Engineer: The target is bacterial dTDP-4-dehydrorhamnose 3,5-epimerase: MSNVPGTSSAALTIGSMTVRPLDISGAFLLSSRSFTDERGAFFEVYREDLLTEVLGYAPKILQTNYSTSHSNVLRGIHGASVPPGLAKLVTCVRGLMLDFVIDIRTGSPTFGKWDMIVLNGHGASSVYVEEGLGHAFVALVDDTCVQYQLSELYRPQEVVTVHPLDPEIGLPLRLPTAPLMSDRDAAAPTLREAAELGLLPSYEACMALRATRTELTDGSGASARDASRRSAVMRARAAAHT

The starting minibinder is: MYVLEVEVMLFNVYFVSGDPFNKYGLKDMAFVIRLLYLGPERPDPTDLTPEEKKKKAKELIKEIEKELGLSLD

Backbone model:
Amino acid sequence: MSNVPGTSSAALTIGSMTVRPLDISGAFLLSSRSFTDERGAFFEVYREDLLTEVLGYAPKILQTNYSTSHSNVLRGIHGASVPPGLAKLVTCVRGLMLDFVIDIRTGSPTFGKWDMIVLNGHGASSVYVEEGLGHAFVALVDDTCVQYQLSELYRPQEVVTVHPLDPEIGLPLRLPTAPLMSDRDAAAPTLREAAELGLLPSYEACMALRATRTELTDGSGASARDASRRSAVMRARAAAHT
Amino acid sequence: MYVLEVEVMLFNVYFVSGDPFNKYGLKDMAFVIRLLYLGPERPDPTDLTPEEKKKKAKELIKEIEKELGLSLD
């Protein structure tokens, strides 16, 4: 059994929230300390300052959506064309779900790989999914509610779908019955098919977008000195936690 | 503990909590571990028999109970 002792040096805490990278570059796990009493709980869900320190730029939230799902509903794999892409902060508001981040970026060193995270409504936890990555989840209980905070307005012409049951991806969807999926998801191409058709975002385009975002966030023609200072702050904060 | 990274049937799984893990969080973890070990076999990267899967799931849940200082009912 592997605990997260080897990744704590990469974790960063601001306020009551901690962010740490997942195995796929551009995916992050956010957790929040809950403050509970006899009335219930209070916890932070989103801190721009925390994400800015980790990403190197301030993420944008242009649209927030909720979905509710019965048990055994599978949604995904969903991504978007890059540019502009569609970054997501995914939070389980109520219920229990298996959450997946899938690397669908052609040319990525982790192409076709995935991370699996269990989210529930008690967890005060979220997954940040950078532009170009794929996302899917399966609800494990009725009334599972998921919040999406999105970096772009929804544009149906930019939607990328990959079949969530693609055996080459191999998501461990060990559900008691066949999952319920939308017609669009059930008709989606496999990863290989989507790649052959040129439908997937490229890793190169995603990295270029990330670099552009960093320059724009810095504002005044970002310099190596400014980047070095931000990196030094991150290292100092990590060292203070050790 | 707010994050526990666990290998379940060769799958790496992140369990997260906003509080230190309690009995409800442990019940969720046990449910998912049983689902991954004992659910329908697709995909299954192991050569384990159904009996071995039951044993491994039970052992893993017991290890987590011990690590967290908790027990299921």

Analyst: Nothing here is measured; all structures and effects on binding are computed predictions.

Engineer: The first variant changes binder Glu5 to Ser, Tyr14 to Arg and Glu41 to Gly. Tyr14 lies against target Leu22, Leu29 and Ile117 and pairs its backbone with Met116 and Val118. The glutamates only graze the target. Does affinity improve?

Analyst: No, predicted affinity drops sharply, and no reliable pose emerges. Arginine probably suits that hydrophobic patch poorly, though the other changes could contribute.

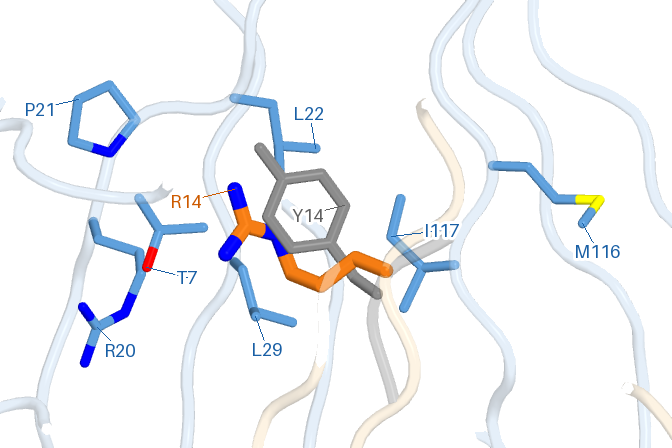
Binder Tyr14 to Arg, with the old side chain gray, the new one orange, and target residues including Leu22, Leu29 and Ile117 blue. In every panel, a dashed line is a polar contact in that particular model; the text follows the consensus of the predictions, so the two can differ.

Engineer: Take binder Phe11 to Lys, Tyr14 to Lys and Pro40 to Leu. Besides Tyr14's patch, these involve target Trp114 and Pro172, under Phe11, and target Leu175 and Pro176, under Pro40. Does this raise, lower or preserve binding?

Analyst: It lowers predicted binding greatly, leaving the binder's placement uncertain. Putting charges where two aromatic rings cover nonpolar surface is the likely cost.

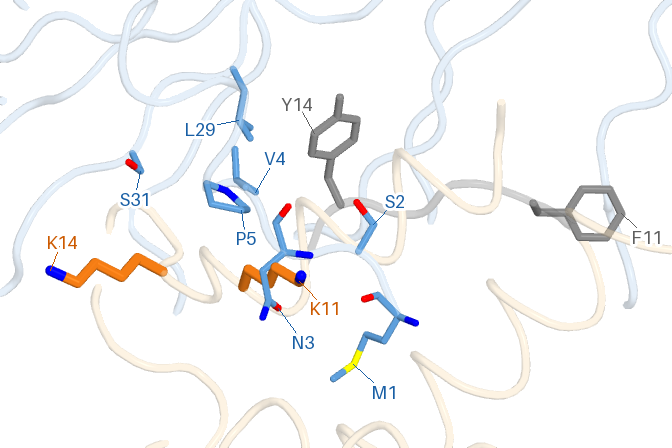
Binder Tyr14 to Lys and Phe11 to Lys, overlaid on the earlier pose, with target Met1, Asn3, Leu29 and Ser31.

Engineer: In the binder's strands, Glu7 has no steady target contact and Val13 just brushes target Met116 and Val118. Glu7 to Thr with Val13 to Leu: good idea or bad?

Analyst: Bad idea; modelled binding falls steeply, with no dependable pose. Valine's branched shape favors strands, so leucine may unsettle the pairing next door, but that is only an inference.

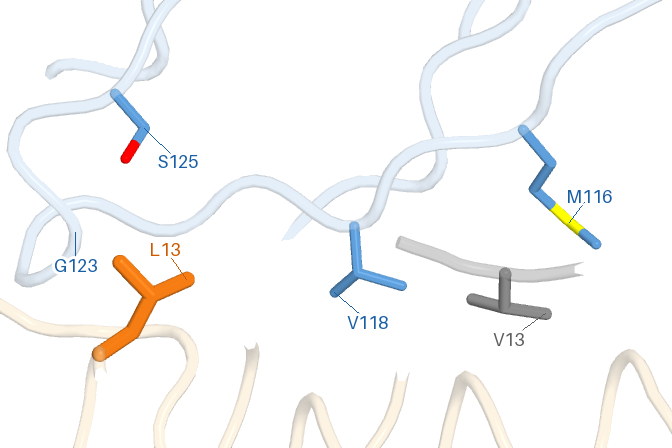
Binder Val13 to Leu, overlaid on the earlier pose, with target Met116 and Val118.

Engineer: Should I prioritize binder Glu5 to Ser with Phe11 to Lys? Glu5 grazes target Asn3, while Phe11 covers target Trp114 and Pro172.

Analyst: No, expected binding is far weaker, and the complex is unresolved. Keeping Tyr14 is evidently insufficient. Lost hydrophobic packing at position 11 is plausible, although neither change appears alone.

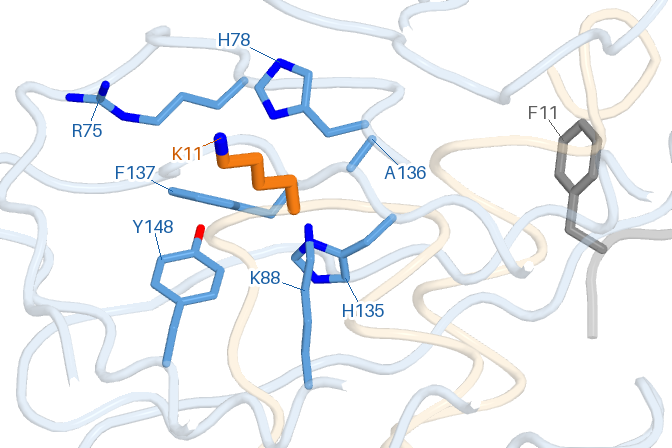
Binder Phe11 to Lys, overlaid on the earlier pose, with target Arg75, His78 and Phe137.

Engineer: Binder Val13 sits lightly by target Met116 and Val118, and Leu60, in the binder's second helix, meets target Met1. True or false: Val13 to Tyr with Leu60 to Met outperforms the working design.

Analyst: False, it is predicted to underperform badly, without a trustworthy pose. Both larger replacements for Val13 accompany losses, suggesting limited room there.

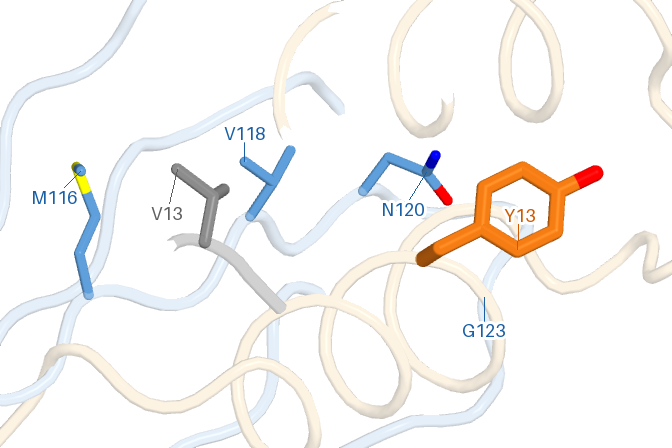
Binder Val13 to Tyr, overlaid on the earlier pose, with target Met116, Val118 and Asn120.

Engineer: In the binder's loops, Asp19 skims target Ser34 and Thr36, and Asp44 skims target Arg174. Do Asp19 to Thr and Asp44 to Asn tighten or loosen the complex?

Analyst: They loosen the modelled complex greatly, and no clear arrangement remains. Both remove negative charge, but such faint contacts don't explain so large a loss.

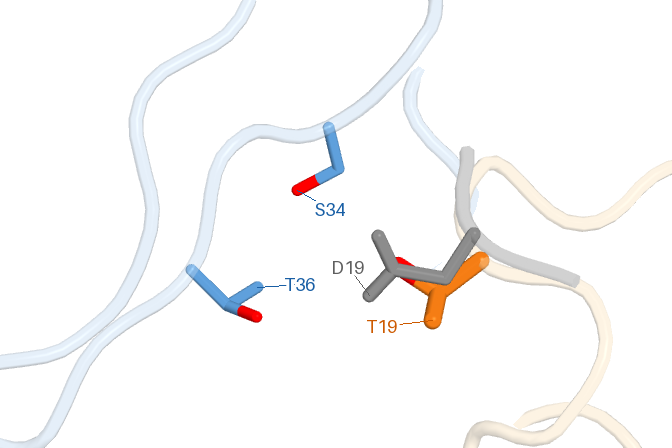
Binder Asp19 to Thr, with target Ser34 and Thr36.

Engineer: In the binder's second strand, Phe11 covers target Trp114 and Pro172, and Val16 fits against target Leu29 and Ser125. Can you tell me whether Phe11 to Tyr with Val16 to Tyr improves affinity?

Analyst: No, predicted affinity drops sharply, with no dependable pose, perhaps because the larger, more polar side chains fit those sites poorly.

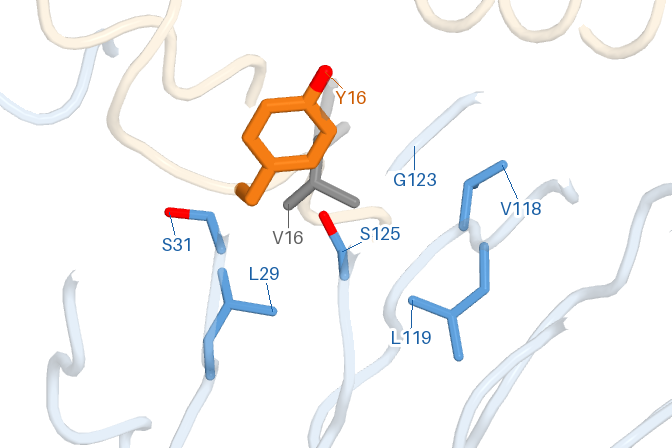
Binder Val16 to Tyr, overlaid on the earlier pose, with target Leu29 and Ser125.

Engineer: In the binder's helices, Tyr37 hardly reaches target Arg174, and Glu63 hardly reaches target Met1. Indicate whether Tyr37 to Lys with Glu63 to Arg raises, lowers or preserves binding.

Analyst: It lowers computed binding heavily, with no reliable placement. Added positive charge near target Arg174 might be repulsive, though the original contacts offer little evidence.

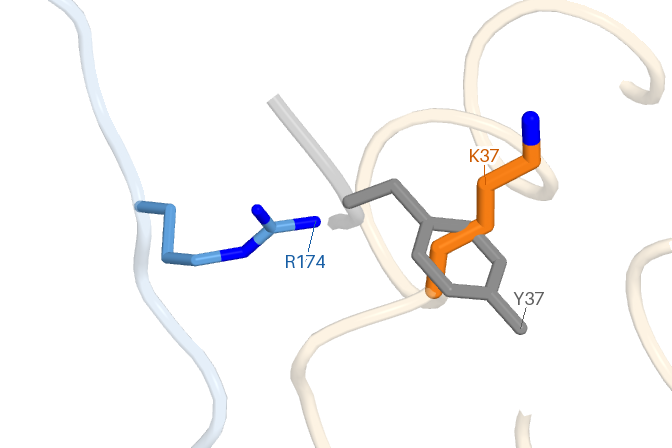
Binder Tyr37 to Lys, with target Arg174.

Engineer: Binder Asn12, in the second strand, grazes target Asp23 and Met116. Binder Gly25, in the first helix, has no steady contact. Asn12 to Lys with Gly25 to Asp: good idea or bad?

Analyst: Good idea; predicted affinity rises greatly, and this becomes the working design. Lys12 forms a salt bridge with target Asp23, while Asp25 only brushes target Asn120 and His122. Binder Met1 also settles against target Arg20, Leu29 and Leu30. The charge pair is an appealing explanation, but it isn't isolated.

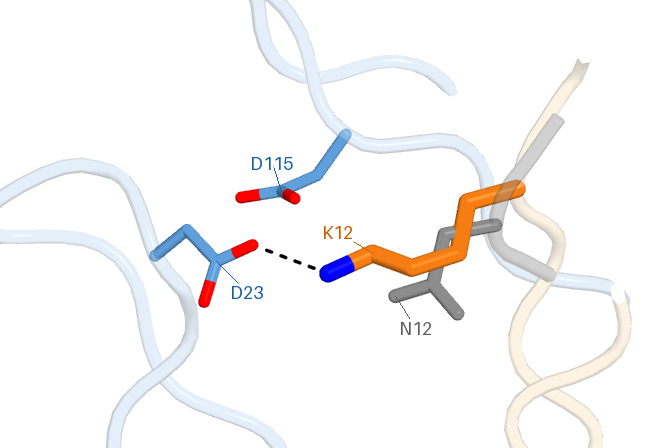
Binder Asn12 to Lys, with target Asp23 and Asp115.

Engineer: Binder Asp25 brushes target Asn120 and His122; binder Arg42 and Asp44 lie loosely by target Arg174. Should I prioritize Asp25 to Glu, Arg42 to Met and Asp44 to Trp?

Analyst: No particular reason to. Expected binding holds about steady, so the working design stays. Glu25 hydrogen-bonds to target Asn120, and Trp44 covers target Gly170 and Pro172. However, binder Pro40 and Pro43 lose backbone bonds to target Arg174, possibly cancelling the gains.

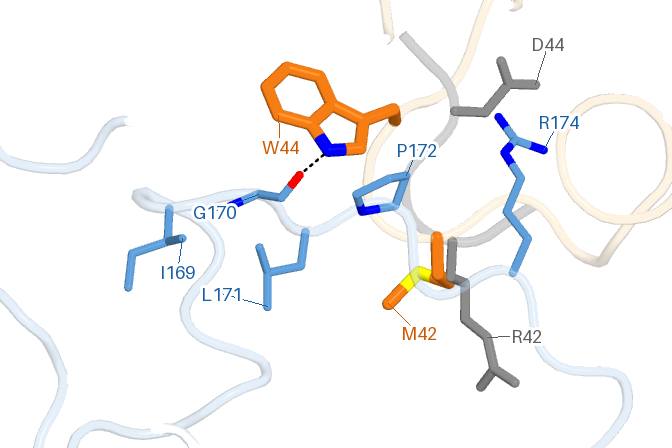
Binder Asp44 to Trp and Arg42 to Met, with target Gly170, Pro172 and Arg174.

Engineer: Binder Phe11 rests on target Trp114 and Pro172, binder Glu41 grazes target Arg174, and binder Ile64 meets target Met1. True or false: Phe11 to Val, Glu41 to Tyr and Ile64 to Met together outperform the working design.

Analyst: True, predicted binding rises, and all three carry forward. Val11 keeps the same hydrophobic partners, while Met64 has no steady contact. Tyr41 pairs its backbone with target Leu175 and lies along Thr177, Ala178 and Pro179. Closer engagement of that loop may help, as may removing the glutamate.

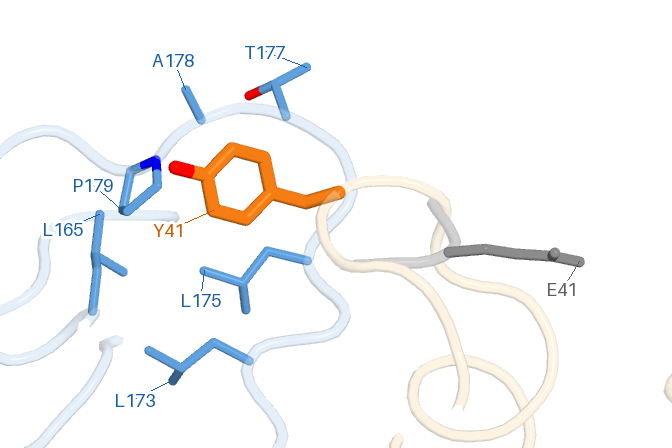
Binder Glu41 to Tyr, with the old binder overlaid on the new pose, beside target Leu175, Thr177 and Pro179.

Engineer: Binder Glu5 now forms a salt bridge with target Arg20, and binder Asp28 touches target Leu96 and hydrogen-bonds to Asn120. Do Glu5 to Met and Asp28 to Met tighten or loosen the complex?

Analyst: They loosen the modelled complex. Met5 gains a backbone bond to target Ser2 and Met28 still touches target Leu96, but both original polar links disappear. Methionine cannot replace a carboxylate in those roles, which probably explains the decline.

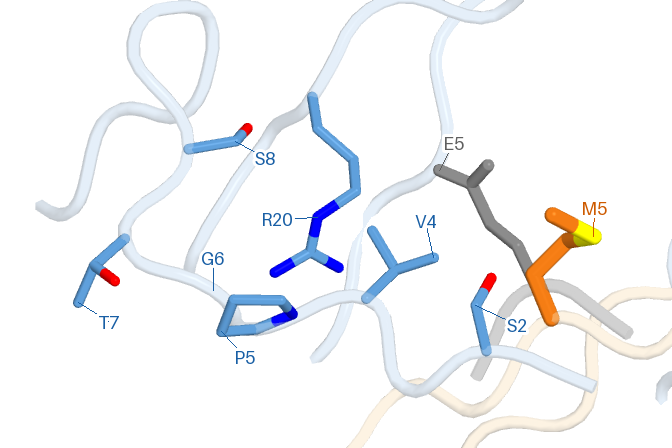
Binder Glu5 to Met, with target Ser2 and Arg20.

Engineer: In the binder's first helix, Leu36 contacts target Met116 and bonds through its backbone to target Arg174, which Leu38 only skims. Do Leu36 to Trp and Leu38 to Gln improve affinity?

Analyst: No, expected affinity drops. Trp36 reaches target Leu98, Met116, Pro172 and Arg174, and Gln38 stays peripheral. Yet binder Tyr14 loses target Leu22, and binder Val3 loses target Leu29. The bulky ring may shift how the strands sit.

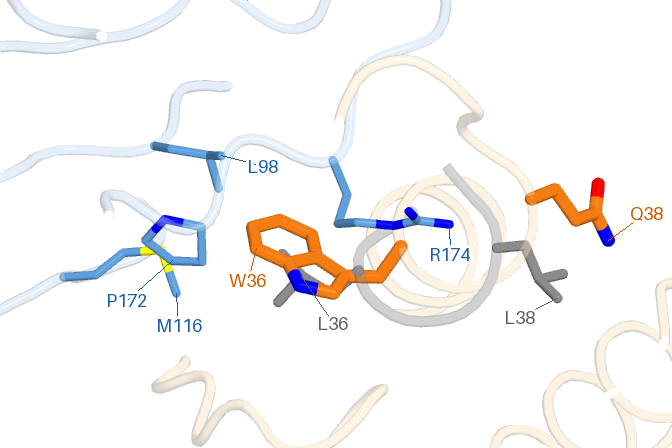
Binder Leu36 to Trp and Leu38 to Gln, with target Leu98, Met116, Pro172 and Arg174.

Engineer: Do binder Val11 to Leu, Tyr14 to Leu and Tyr41 to Asp raise, lower or preserve binding? On the target, they currently cover Trp114 and Pro172, the patch around Leu22, and the loop around Leu175, respectively.

Analyst: They lower predicted binding drastically, and the pose becomes uncertain. Every replacement of Tyr14 accompanies a large loss, so hydrophobicity alone may not substitute for its ring, though other changes always come along.

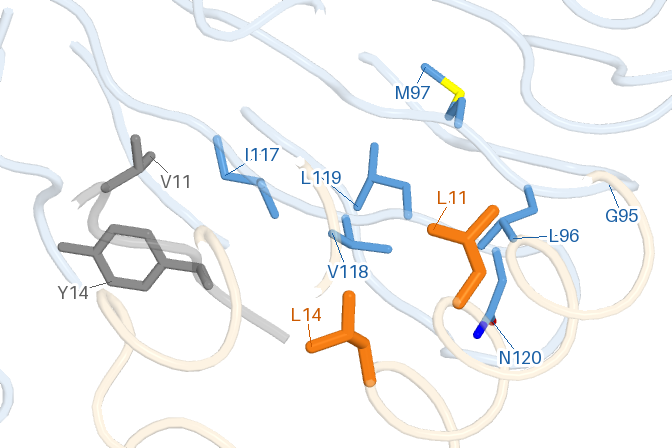
Binder Tyr14 to Leu and Val11 to Leu, overlaid on the earlier pose, with target Leu96, Ile117 and Val118.

Engineer: Binder Val11 touches target Trp114 and Pro172, and binder Tyr41 lines target Leu175 and Thr177 through Pro179. Val11 to Phe with Tyr41 to Gly: good idea or bad?

Analyst: Good idea; computed affinity rises, giving a new working design. Phe11 covers the same pair, Gly41 makes a backbone bond to target Arg174, and binder Met1 regains target Thr18, Arg20 and Leu29. Tyr41's packing is thus dispensable here. Fuller coverage by phenylalanine or glycine's flexibility could be responsible.

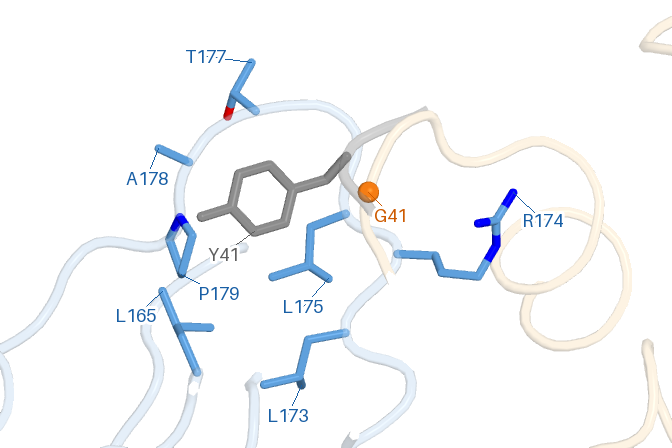
Binder Tyr41 to Gly, with target Arg174, Leu175 and Pro179.

Engineer: Should I prioritize binder Val3 to Ile with Gly18 to Asn? Val3 leans on target Leu29, and Gly18, in a loop, shares a backbone bond with target Gly123.

Analyst: No, expected binding falls. Ile3 adds target Arg20, and Asn18 hydrogen-bonds to target Ser32, Gly123 and Ser125. But binder Val16 loses target Leu29, and binder Asp19 loses links to target Arg33 and Ser34. Fitting a side chain at position 18 may displace its neighbors.

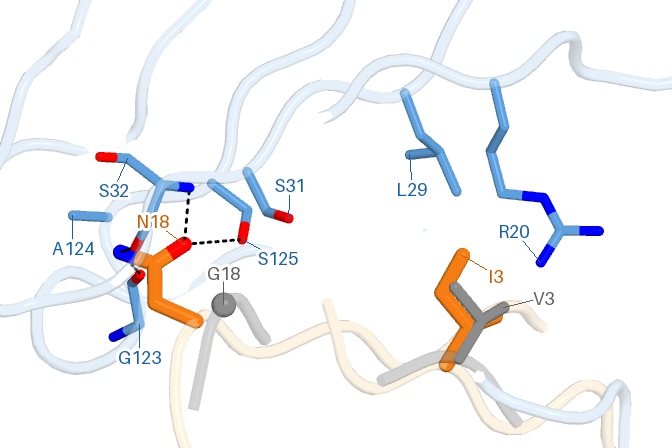
Binder Gly18 to Asn and Val3 to Ile, with target Arg20, Leu29, Ser32 and Ser125.

Engineer: Binder Leu35 nestles against target Leu140 and Leu175, and binder Leu36 against target Pro172. True or false: Leu35 to Arg with Leu36 to Asp outperforms the working design.

Analyst: False, it is predicted to fall far short. Arg35 still touches target Leu140 and bonds to the backbone of Leu173 and Arg174, while Asp36 lies against target Arg174. Those contacts probably cannot repay placing charges on a nonpolar helix face.

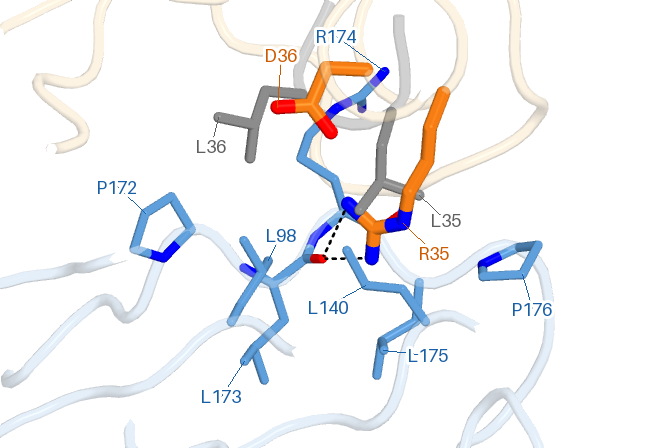
Binder Leu35 to Arg and Leu36 to Asp, with target Leu140, Pro172, Arg174 and Leu175.

Engineer: In the binder's second strand, Phe15 rests on target Val118, and Ser17 grazes target Ser31, Gly123 and Ser125. Do Phe15 to Trp and Ser17 to Gln tighten or loosen the complex?

Analyst: They loosen the modelled complex severely. Trp15 keeps target Val118, Gln17 has no steady contact, and binder Met1 leaves target Thr18, Arg20 and Leu29. Extra bulk may disturb the fit, though the contacts don't clearly explain the size of the loss.

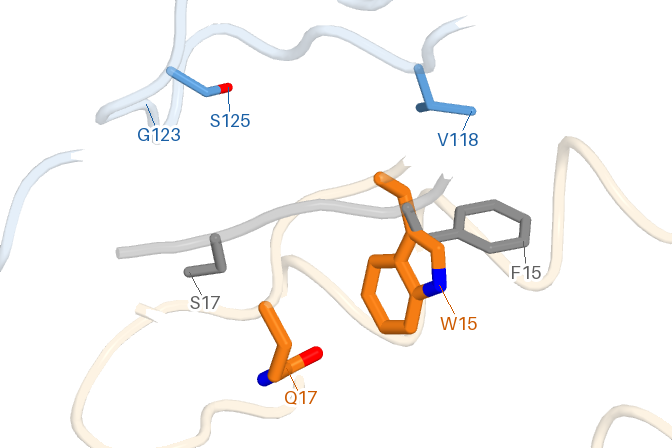
Binder Phe15 to Trp and Ser17 to Gln, with target Val118, Gly123 and Ser125.

Engineer: Which design comes out best?

Analyst: The working design containing Gly41: MYVLEVEVMLFKVYFVSGDPFNKYDLKDMAFVIRLLYLGPGRPDPTDLTPEEKKKKAKELIKEMEKELGLSLD

It differs from the start by Asn12 to Lys, Gly25 to Asp, Glu41 to Gly and Ile64 to Met. Its predicted binding is far better, and its interface is confidently modelled.

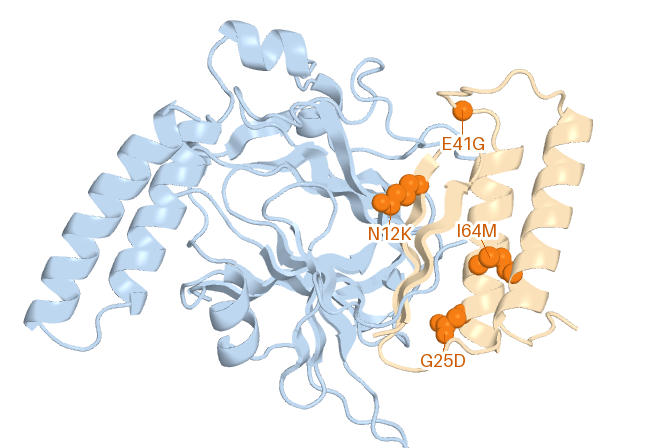
The final complex, with the target pale blue, the binder pale orange, and side chains differing from the start as orange spheres.

Engineer: What does this target want from a binder?

Analyst: The predictions favor a strand that pairs with target Met116 and Val118, with Tyr14 covering target Leu22, Leu29 and Ile117. Along it, they favor Phe or Val at binder position 11, compact valines at 13 and 16, Phe15, and Lys12 facing target Asp23.

On the binder's first helix, they favor nonpolar Phe31, Val32, Leu35 and Leu36 over target Leu96, Leu98, Leu140 and Pro172. Around these, binder Glu5 and Asp28 supply carboxylates for target Arg20 and Asn120, and the loop backbone around Gly41 holds target Arg174.

They disfavor charges on the hydrophobic patches and extra bulk along the paired strand or at Gly18, even when new contacts appear. Because the changes come in groups, each single-position preference remains an inference.